The target is a bacteriophage SP-beta YorD domain-containing protein from the Rhizobium/Agrobacterium group.

Target sequence: MEFDFTNYPHDLSANEVQLLLGLEYPTLKRGIDYWVAHQVEQNSSVRTSPAVIIQWTPTVTPPTPEDIANLAIKYAIELSSFQLKEKRFNDYPAKTPLEFREWLVRIGQFPRGIKKMIDEVDSDELNASLESYWEYTDWFRRDDPFTVWLATALEKTPTEFDTIWNE

Starting nanobody, numbered sequentially along the chain: QVQLVEYGGGSVQAGGYLRLSCVASGSISGISKMGWYRQAPGKERELVASITNDDRKYYADSVKGRFTISRDNAKNTVYLQMNSLKPEDTAVYYCAAIVNTRGALVYWGQGTQVTVSS

Here is the predicted structure of the unmutated complex.
Amino acid sequence: MEFDFTNYPHDLSANEVQLLLGLEYPTLKRGIDYWVAHQVEQNSSVRTSPAVIIQWTPTVTPPTPEDIANLAIKYAIELSSFQLKEKRFNDYPAKTPLEFREWLVRIGQFPRGIKKMIDEVDSDELNASLESYWEYTDWFRRDDPFTVWLATALEKTPTEFDTIWNE
Amino acid sequence: QVQLVEYGGGSVQAGGYLRLSCVASGSISGISKMGWYRQAPGKERELVASITNDDRKYYADSVKGRFTISRDNAKNTVYLQMNSLKPEDTAVYYCAAIVNTRGALVYWGQGTQVTVSS
């Protein structure tokens, strides 16, 4: 059975719809009470539908696509903030520990030099936080506190560091 | 890319049983949840049962106690055991795989007819 997507009232992503549902229905839980997704063809990653509710188990009536479009207006500030964060996440992808260390070398830094800078931090609390992240993170993310600290430690502005992150 | 192959539909008399299976293949490491949905003529598609990759299960109220979802991780297969079938269970049953990556994607199977006669 196909859904009819003719003149669909919004072009929100599934993650944007789930944000809006979380704001409108704060007592409902994503993954338990509701789930939103885009359909794809088998053996493809090409979307064939807008964001549709594929699970709605609460007794309250599920919102229609028109209701969801209206939620985007009601929560425009929260939606805009979310969209900026998603764009930034996409523009500056996270690095695995190996990718991060290879990237450091590409920008003229060495992992043992970074470790030395961490060890020389005066604050025991900051040192512990940086050390834990350095040793145990699965992903180095551009906007995590460690990476913001590193930009400052390397005497780079946020804009300069954004640029070199993708080198 | 995920491919789903469904098995096990058919016709039975009320009180009977059927077992559906759905084999997933392709880029399956991103699958966070698999489930069974059904659609009777003139009705909307409804979630029947689901199972997450950490083995949390959901059942619609209409099937609790009669249907059981299970998974065989070695075969990347999800099963729906349907006992004490009723004419109201007559529907096309669809396997779904949900990939919780950017944009949250659902893959649908082609559907298998289940017919329960009185």

All structures and binding effects described here come from computation rather than experiment.

Round 1 changes the binder's lysine 33 to threonine in CDR1, where the lysine hydrogen-bonds to target Gln55. The edit is predicted to diminish binding, and the starting design remains the running best. The variant cannot be placed reliably, so its contacts are unknown, but a short, β-branched threonine may not reach the target surface.

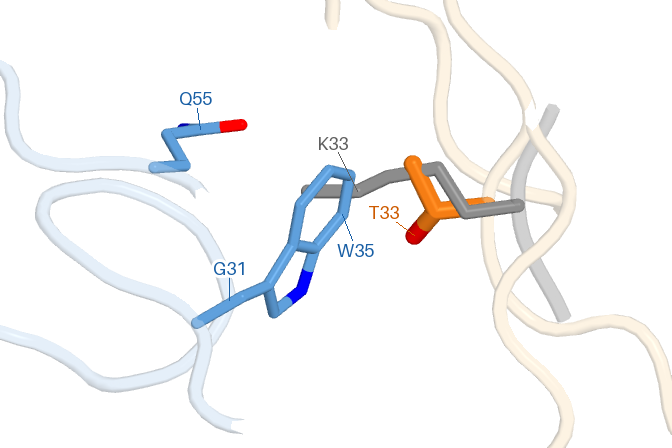
Lysine 33 to threonine, with the old side chain in gray, the new one in orange, and target Gly31, Trp35 and Gln55 in blue. Only one of the repeated predictions is pictured each time, with dashes for its possible hydrogen bonds; some don't hold up in repeat predictions, and the text doesn't count them.

Round 2 pairs tyrosine 58 to arginine in CDR2 with asparagine 100 to glycine in CDR3. The original residues rest against target Thr57 and Trp35, respectively. The result is a predicted loss, with no dependable pose. Either packing contact may have suffered, and the two effects cannot be separated.

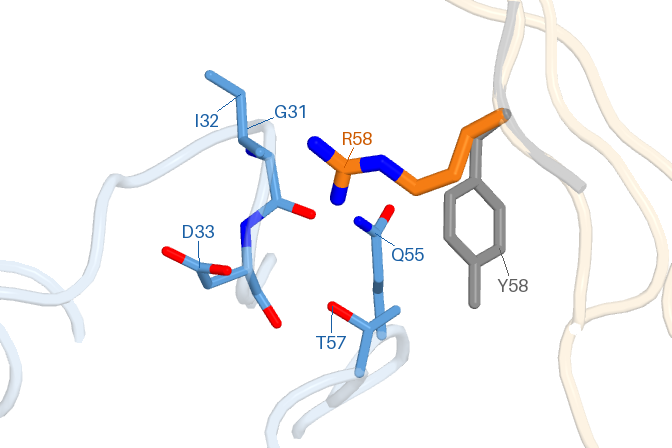
Tyrosine 58 to arginine, overlaid on the earlier pose near target Gln55 and Thr57.

Round 3 makes three CDR3 edits: glycine 103 to lysine, alanine 104 to serine and valine 106 to asparagine. Gly103 grazes the target, Ala104 and Val106 form backbone hydrogen bonds with target His38, and Val106 also bonds to target Val40 and nestles against target Ala37, Gln39 and Ile54. The set is predicted to be harmful. Its geometry is uncertain, but a polar asparagine plausibly suits this largely nonpolar patch poorly.

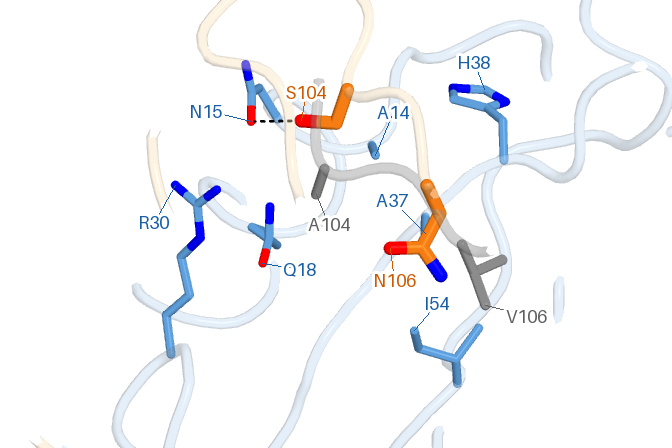
Valine 106 to asparagine and alanine 104 to serine, with target Ala37, His38 and Ile54.

Round 4 changes isoleucine 98 to proline and asparagine 100 to serine. Both original CDR3 residues lie against target Trp35, and Ile98 also meets target Ile54. The pair is predicted to destabilize the complex greatly, leaving no trustworthy contacts. Proline may both reduce hydrophobic packing and distort the base of the loop.

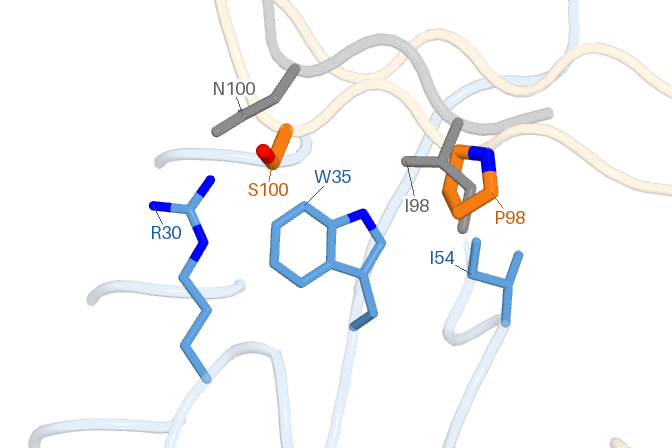
Isoleucine 98 to proline and asparagine 100 to serine, on the earlier pose beside target Trp35 and Ile54.

Round 5 combines tyrosine 58 to phenylalanine, valine 106 to proline and tyrosine 107 to aspartate. Tyr58 touches target Thr57, and Val106 pairs with the target backbone. Tyr107, in CDR3, covers target Val40 and Glu41 and hydrogen-bonds to the backbone of target Ser44. A large loss is predicted, and the pose is unresolved. One possible cause is that proline lacks the amide hydrogen used in backbone pairing.

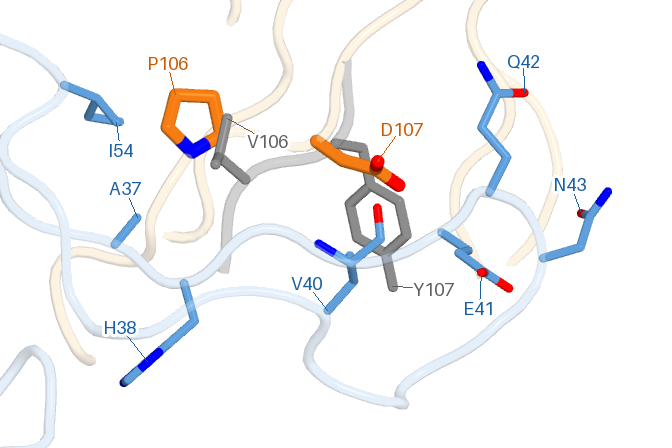
Tyrosine 107 to aspartate and valine 106 to proline, on the earlier pose near target His38 and Val40.

Round 6 changes asparagine 100 to glycine, arginine 102 to isoleucine and glycine 103 to leucine. Asn100 contacts target Trp35, Arg102 hydrogen-bonds to target Asn90, and Gly103 skims target Ala14, Asn15, His38 and Arg47. Together the edits are predicted to diminish binding. No clear placement emerges, though two bulky nonpolar groups may fit badly in these mostly polar surroundings.

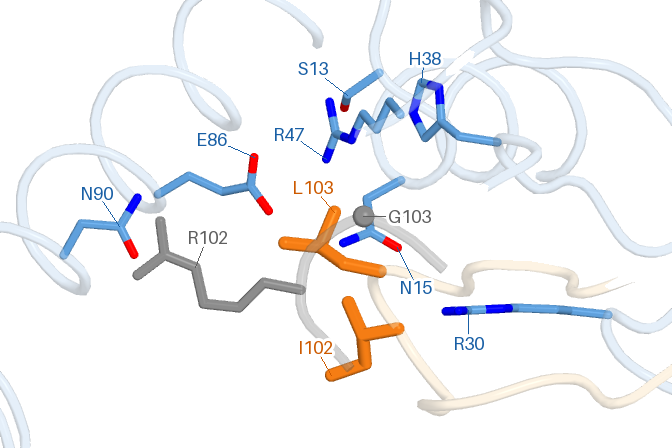
Arginine 102 to isoleucine and glycine 103 to leucine, on the earlier pose near target Arg47 and Asn90.

Round 7 changes only tyrosine 107 to phenylalanine, keeping the ring that lies on target Val40 and Glu41 but removing the hydroxyl that bonds to target Ser44. This is predicted to be very harmful. Although the new contacts cannot be read, the result suggests that the hydroxyl helps anchor this end of CDR3.

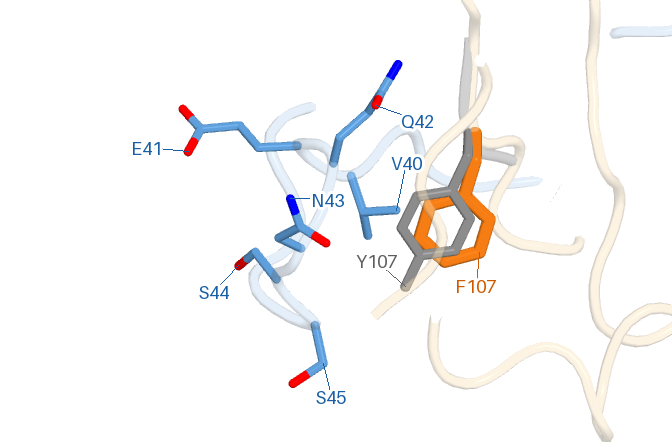
Tyrosine 107 to phenylalanine, on the earlier pose with target Val40, Glu41 and Ser44.

Round 8 brings together tyrosine 58 to isoleucine, isoleucine 98 to methionine and asparagine 100 to serine. Between them, the original residues cover target Thr57, Ile54 and Trp35. The predicted loss is large, and the binding mode is undefined. Flexible methionine and smaller serine may fit Trp35 less snugly, but no single edit can be blamed.

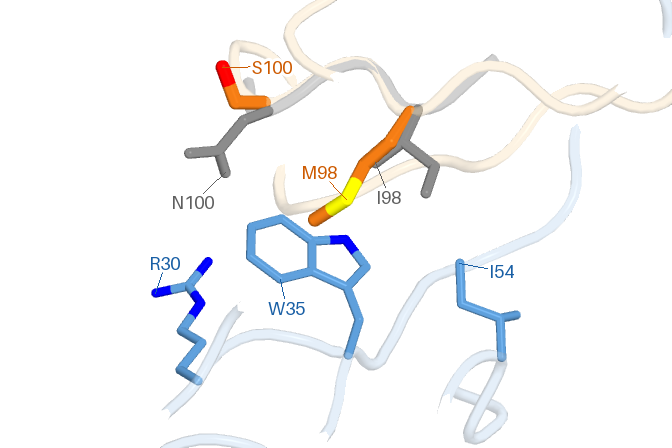
Isoleucine 98 to methionine and asparagine 100 to serine, on the earlier pose beside target Trp35 and Ile54.

Round 9 changes asparagine 100 to glutamate and arginine 102 to glycine, replacing residues that touch target Trp35 and Asn90, respectively. The pair is predicted to boost binding, and both edits enter the running best. Glu100 still rests on Trp35 and adds a salt bridge with target Arg30, while Gly102 gives up Asn90 and only brushes target Arg47. The new charge pair is a likely contributor, although neither edit is tested alone.

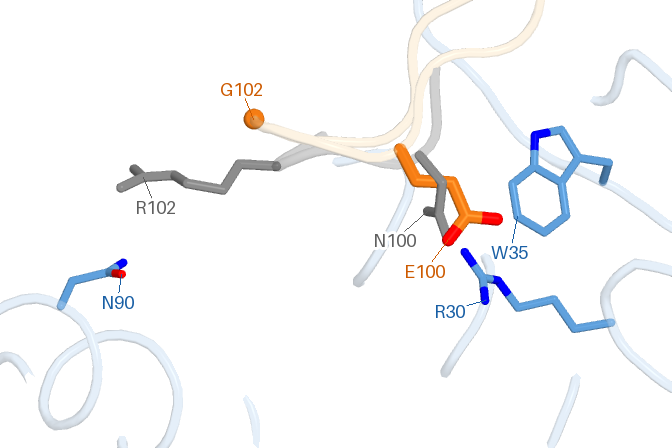
Asparagine 100 to glutamate and arginine 102 to glycine, with target Arg30, Trp35 and Asn90.

Round 10 changes valine 106 to tyrosine and tyrosine 107 to glutamate. Val106 sits against target Ala37, Gln39 and Ile54, while Tyr107 spans target Val40 through Gln42 and bonds to target Ser44. The edits are predicted to destabilize the complex severely. Without a credible pose, crowding at 106 and loss of the phenolic ring at 107 both remain possible explanations.

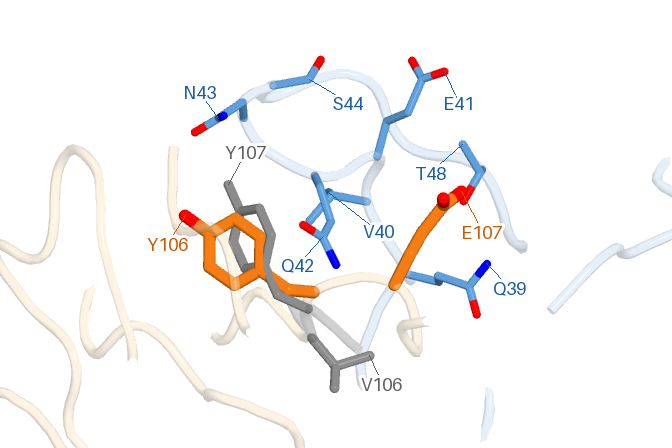
Valine 106 to tyrosine and tyrosine 107 to glutamate, on the earlier pose near target Gln39, Val40 and Ser44.

Round 11 changes tyrosine 58 to asparagine, replacing the ring that leans on target Thr57. The edit is predicted to be harmful. Asn58 makes no persistent contact with the target, which suggests that the tyrosine's reach and broad surface are useful here.

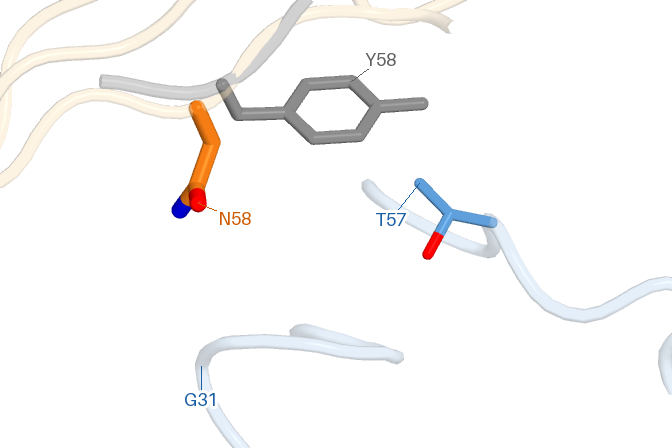
Tyrosine 58 to asparagine, with target Gly31 and Thr57.

Round 12 changes glycine 102 to arginine and alanine 104 to leucine. Gly102 lightly touches target Arg47, and Ala104 pairs with the backbone of target His38. The combination is predicted to be harmless but brings no gain, so it is not kept. Arg102 only grazes Arg47, whereas Leu104 retains the backbone bond and adds packing against target Ala14, Asn15, Gln18 and Trp35. The contacts do not explain why this extra packing yields no benefit.

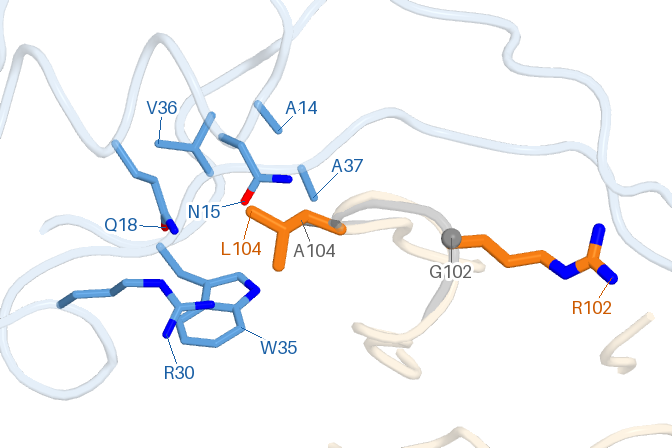
Alanine 104 to leucine and glycine 102 to arginine, with target Ala14, Asn15, Gln18 and Trp35.

Round 13 combines arginine 56 to glutamate, valine 106 to isoleucine and tyrosine 107 to asparagine. Arg56, in CDR2, just reaches target Ile32, while Val106 and Tyr107 lie along the target segment from Ala37 to Ser44. Binding is predicted to diminish sharply, and no reliable arrangement is found. Given round 7, removing Tyr107 could be enough to account for this.

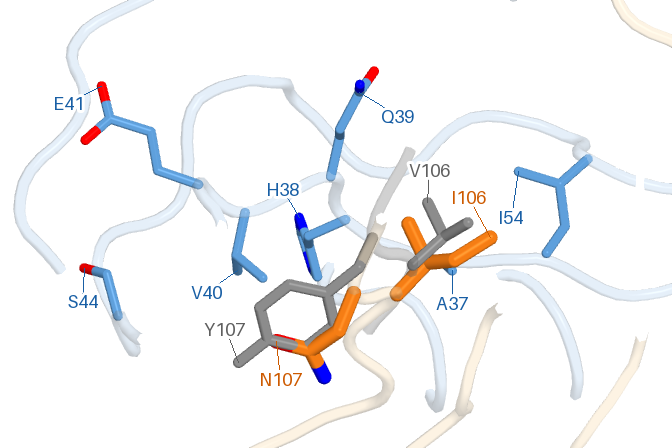
Valine 106 to isoleucine and tyrosine 107 to asparagine, with target Ala37, Val40, Ser44 and Ile54.

Round 14 changes alanine 104 to glycine, removing a methyl group from a residue whose backbone bonds to target His38. The edit is predicted to be helpful and joins the running best. That bond persists. Elsewhere, binder Tyr37 gains packing with target Phe3, and binder Glu44 meets target Glu2 while nearing the like-charged target Asp4. Binder Arg45, Glu100 and Trp108 lose packing with target Met1, Trp35 and Gln39, respectively. Glycine's flexibility may let the binder settle differently, but these mixed changes offer no clear explanation.

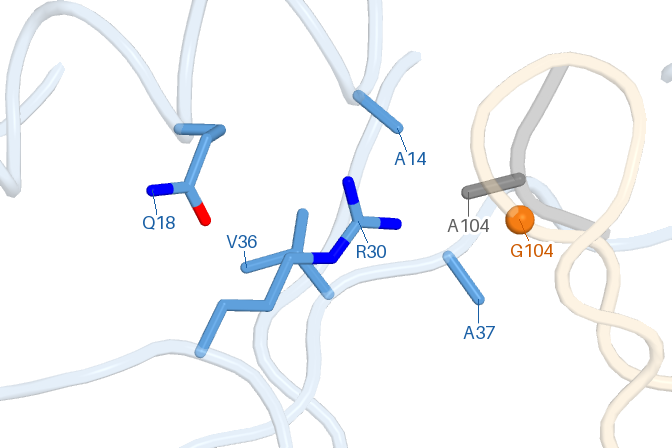
Alanine 104 to glycine, with target Ala14, Gln18, Val36 and Ala37.

Round 15 changes serine 50 to glutamine, glycine 103 to asparagine and leucine 105 to glutamate. Ser50, in CDR2, hydrogen-bonds to target Gln55, the Gly103 backbone bonds to target Arg30, and Leu105 rests on target Val40. The outcome is a large predicted loss with an indeterminate pose. A charge beside nonpolar Val40 may be costly, as may added bulk at the other two sites.

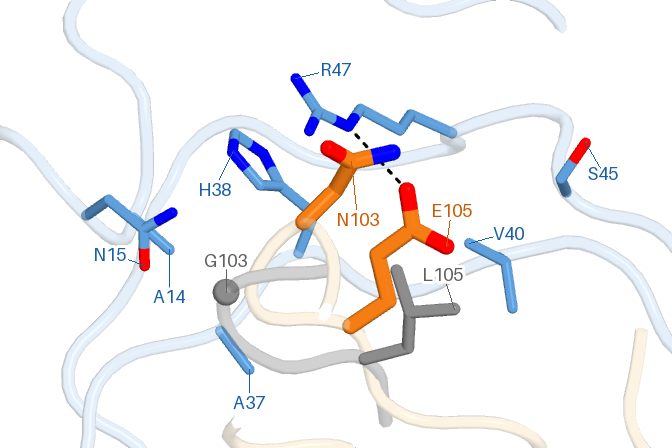
Glycine 103 to asparagine and leucine 105 to glutamate, with target His38, Val40 and Arg47.

Round 16 tests tyrosine 107 to aspartate alone. Here the tyrosine covers target Val40 and bonds to the backbone of target Ser44. The edit is predicted to destabilize the complex strongly. Its contacts are uncertain, but short, charged aspartate probably replaces neither the ring's packing nor the hydroxyl's hydrogen bond.

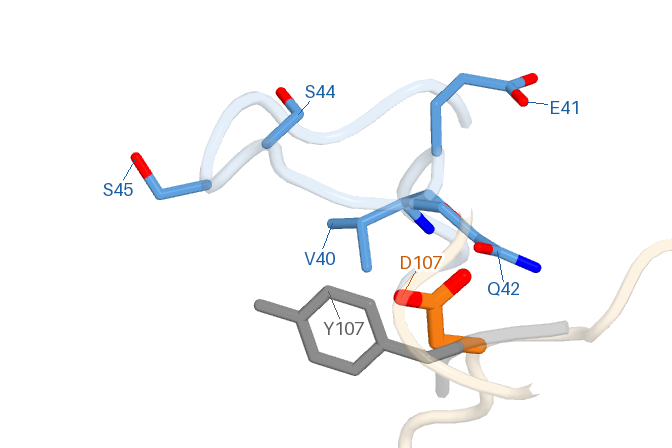
Tyrosine 107 to aspartate, on the earlier pose with target Val40, Ser44 and Ser45.

Round 17 makes three CDR1 edits: isoleucine 28 to threonine, serine 32 to aspartate and lysine 33 to leucine. Ile28 and Ser32 have no lasting target contacts, while Lys33 lies on target Trp35 and bonds to target Gln55. The set is predicted to stabilize the complex and is kept. Thr28 stays out of contact, and Asp32 and Leu33 both press against Trp35. Binder Tyr37 and Glu100 regain packing with target Ile54 and Trp35, and binder Leu47 gains a backbone bond to target Met1. Binder Val2, Leu4 and Val106 lose hydrogen bonds to target Asn43, Gln42 and Val40, respectively. Fuller coverage of Trp35 may outweigh these losses and that of the lysine's bond, though no edit is isolated.

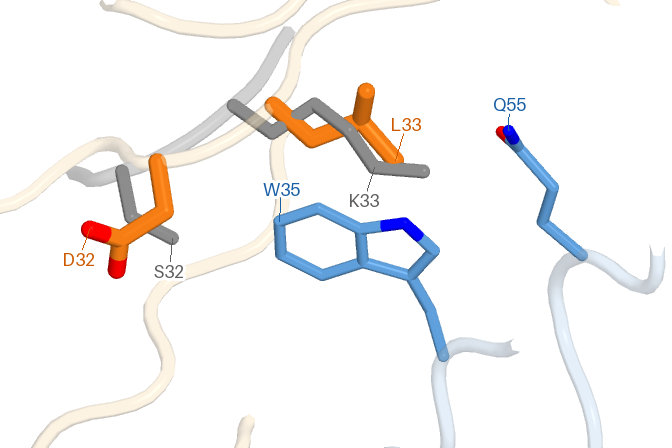
Lysine 33 to leucine and serine 32 to aspartate, with target Trp35 and Gln55.

The best design overall comes from round 17 and carries Thr28, Asp32, Leu33, Glu100, Gly102 and Gly104. It shows a large predicted gain over the start, with moderate confidence in the modelled interface.

Final sequence: QVQLVEYGGGSVQAGGYLRLSCVASGSTSGIDLMGWYRQAPGKERELVASITNDDRKYYADSVKGRFTISRDNAKNTVYLQMNSLKPEDTAVYYCAAIVETGGGLVYWGQGTQVTVSS

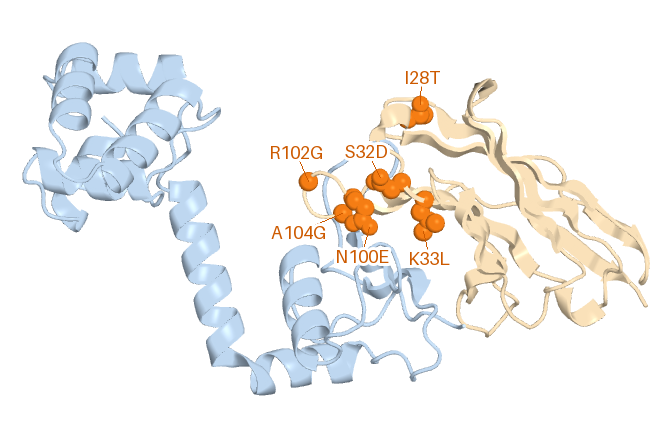
The whole final complex, with the target in pale blue, the binder in pale orange, and side chains that differ from the start as orange spheres.

The predictions favor a binder whose CDR3 pairs with the backbone of target His38 through positions 104 and 106, with nonpolar Ile98, Leu105 and Val106 covering target Trp35, Ala37, Val40 and Ile54. The clearest preference is for tyrosine at 107, which packs against Val40 and hydrogen-bonds to the target's Ser44–Ser45 loop. Glycine is preferred over alanine at 104, and tyrosine over asparagine at 58. On the evidence of combined edits, the predictions also favor an acidic residue at 100 facing target Arg30, and Asp32 and Leu33 around target Trp35. The binder's unedited framework residues Tyr37, Leu47 and Trp108 add hydrophobic contacts with target Phe3, Phe5 and Ile54.

The predictions argue against replacing binder Tyr107, even with phenylalanine, and against threonine at 33. With less certainty, because these edits came in groups, they also disfavor replacing Ile98 or Val106, shrinking residue 100, enlarging Gly103 or placing a negative charge at 105.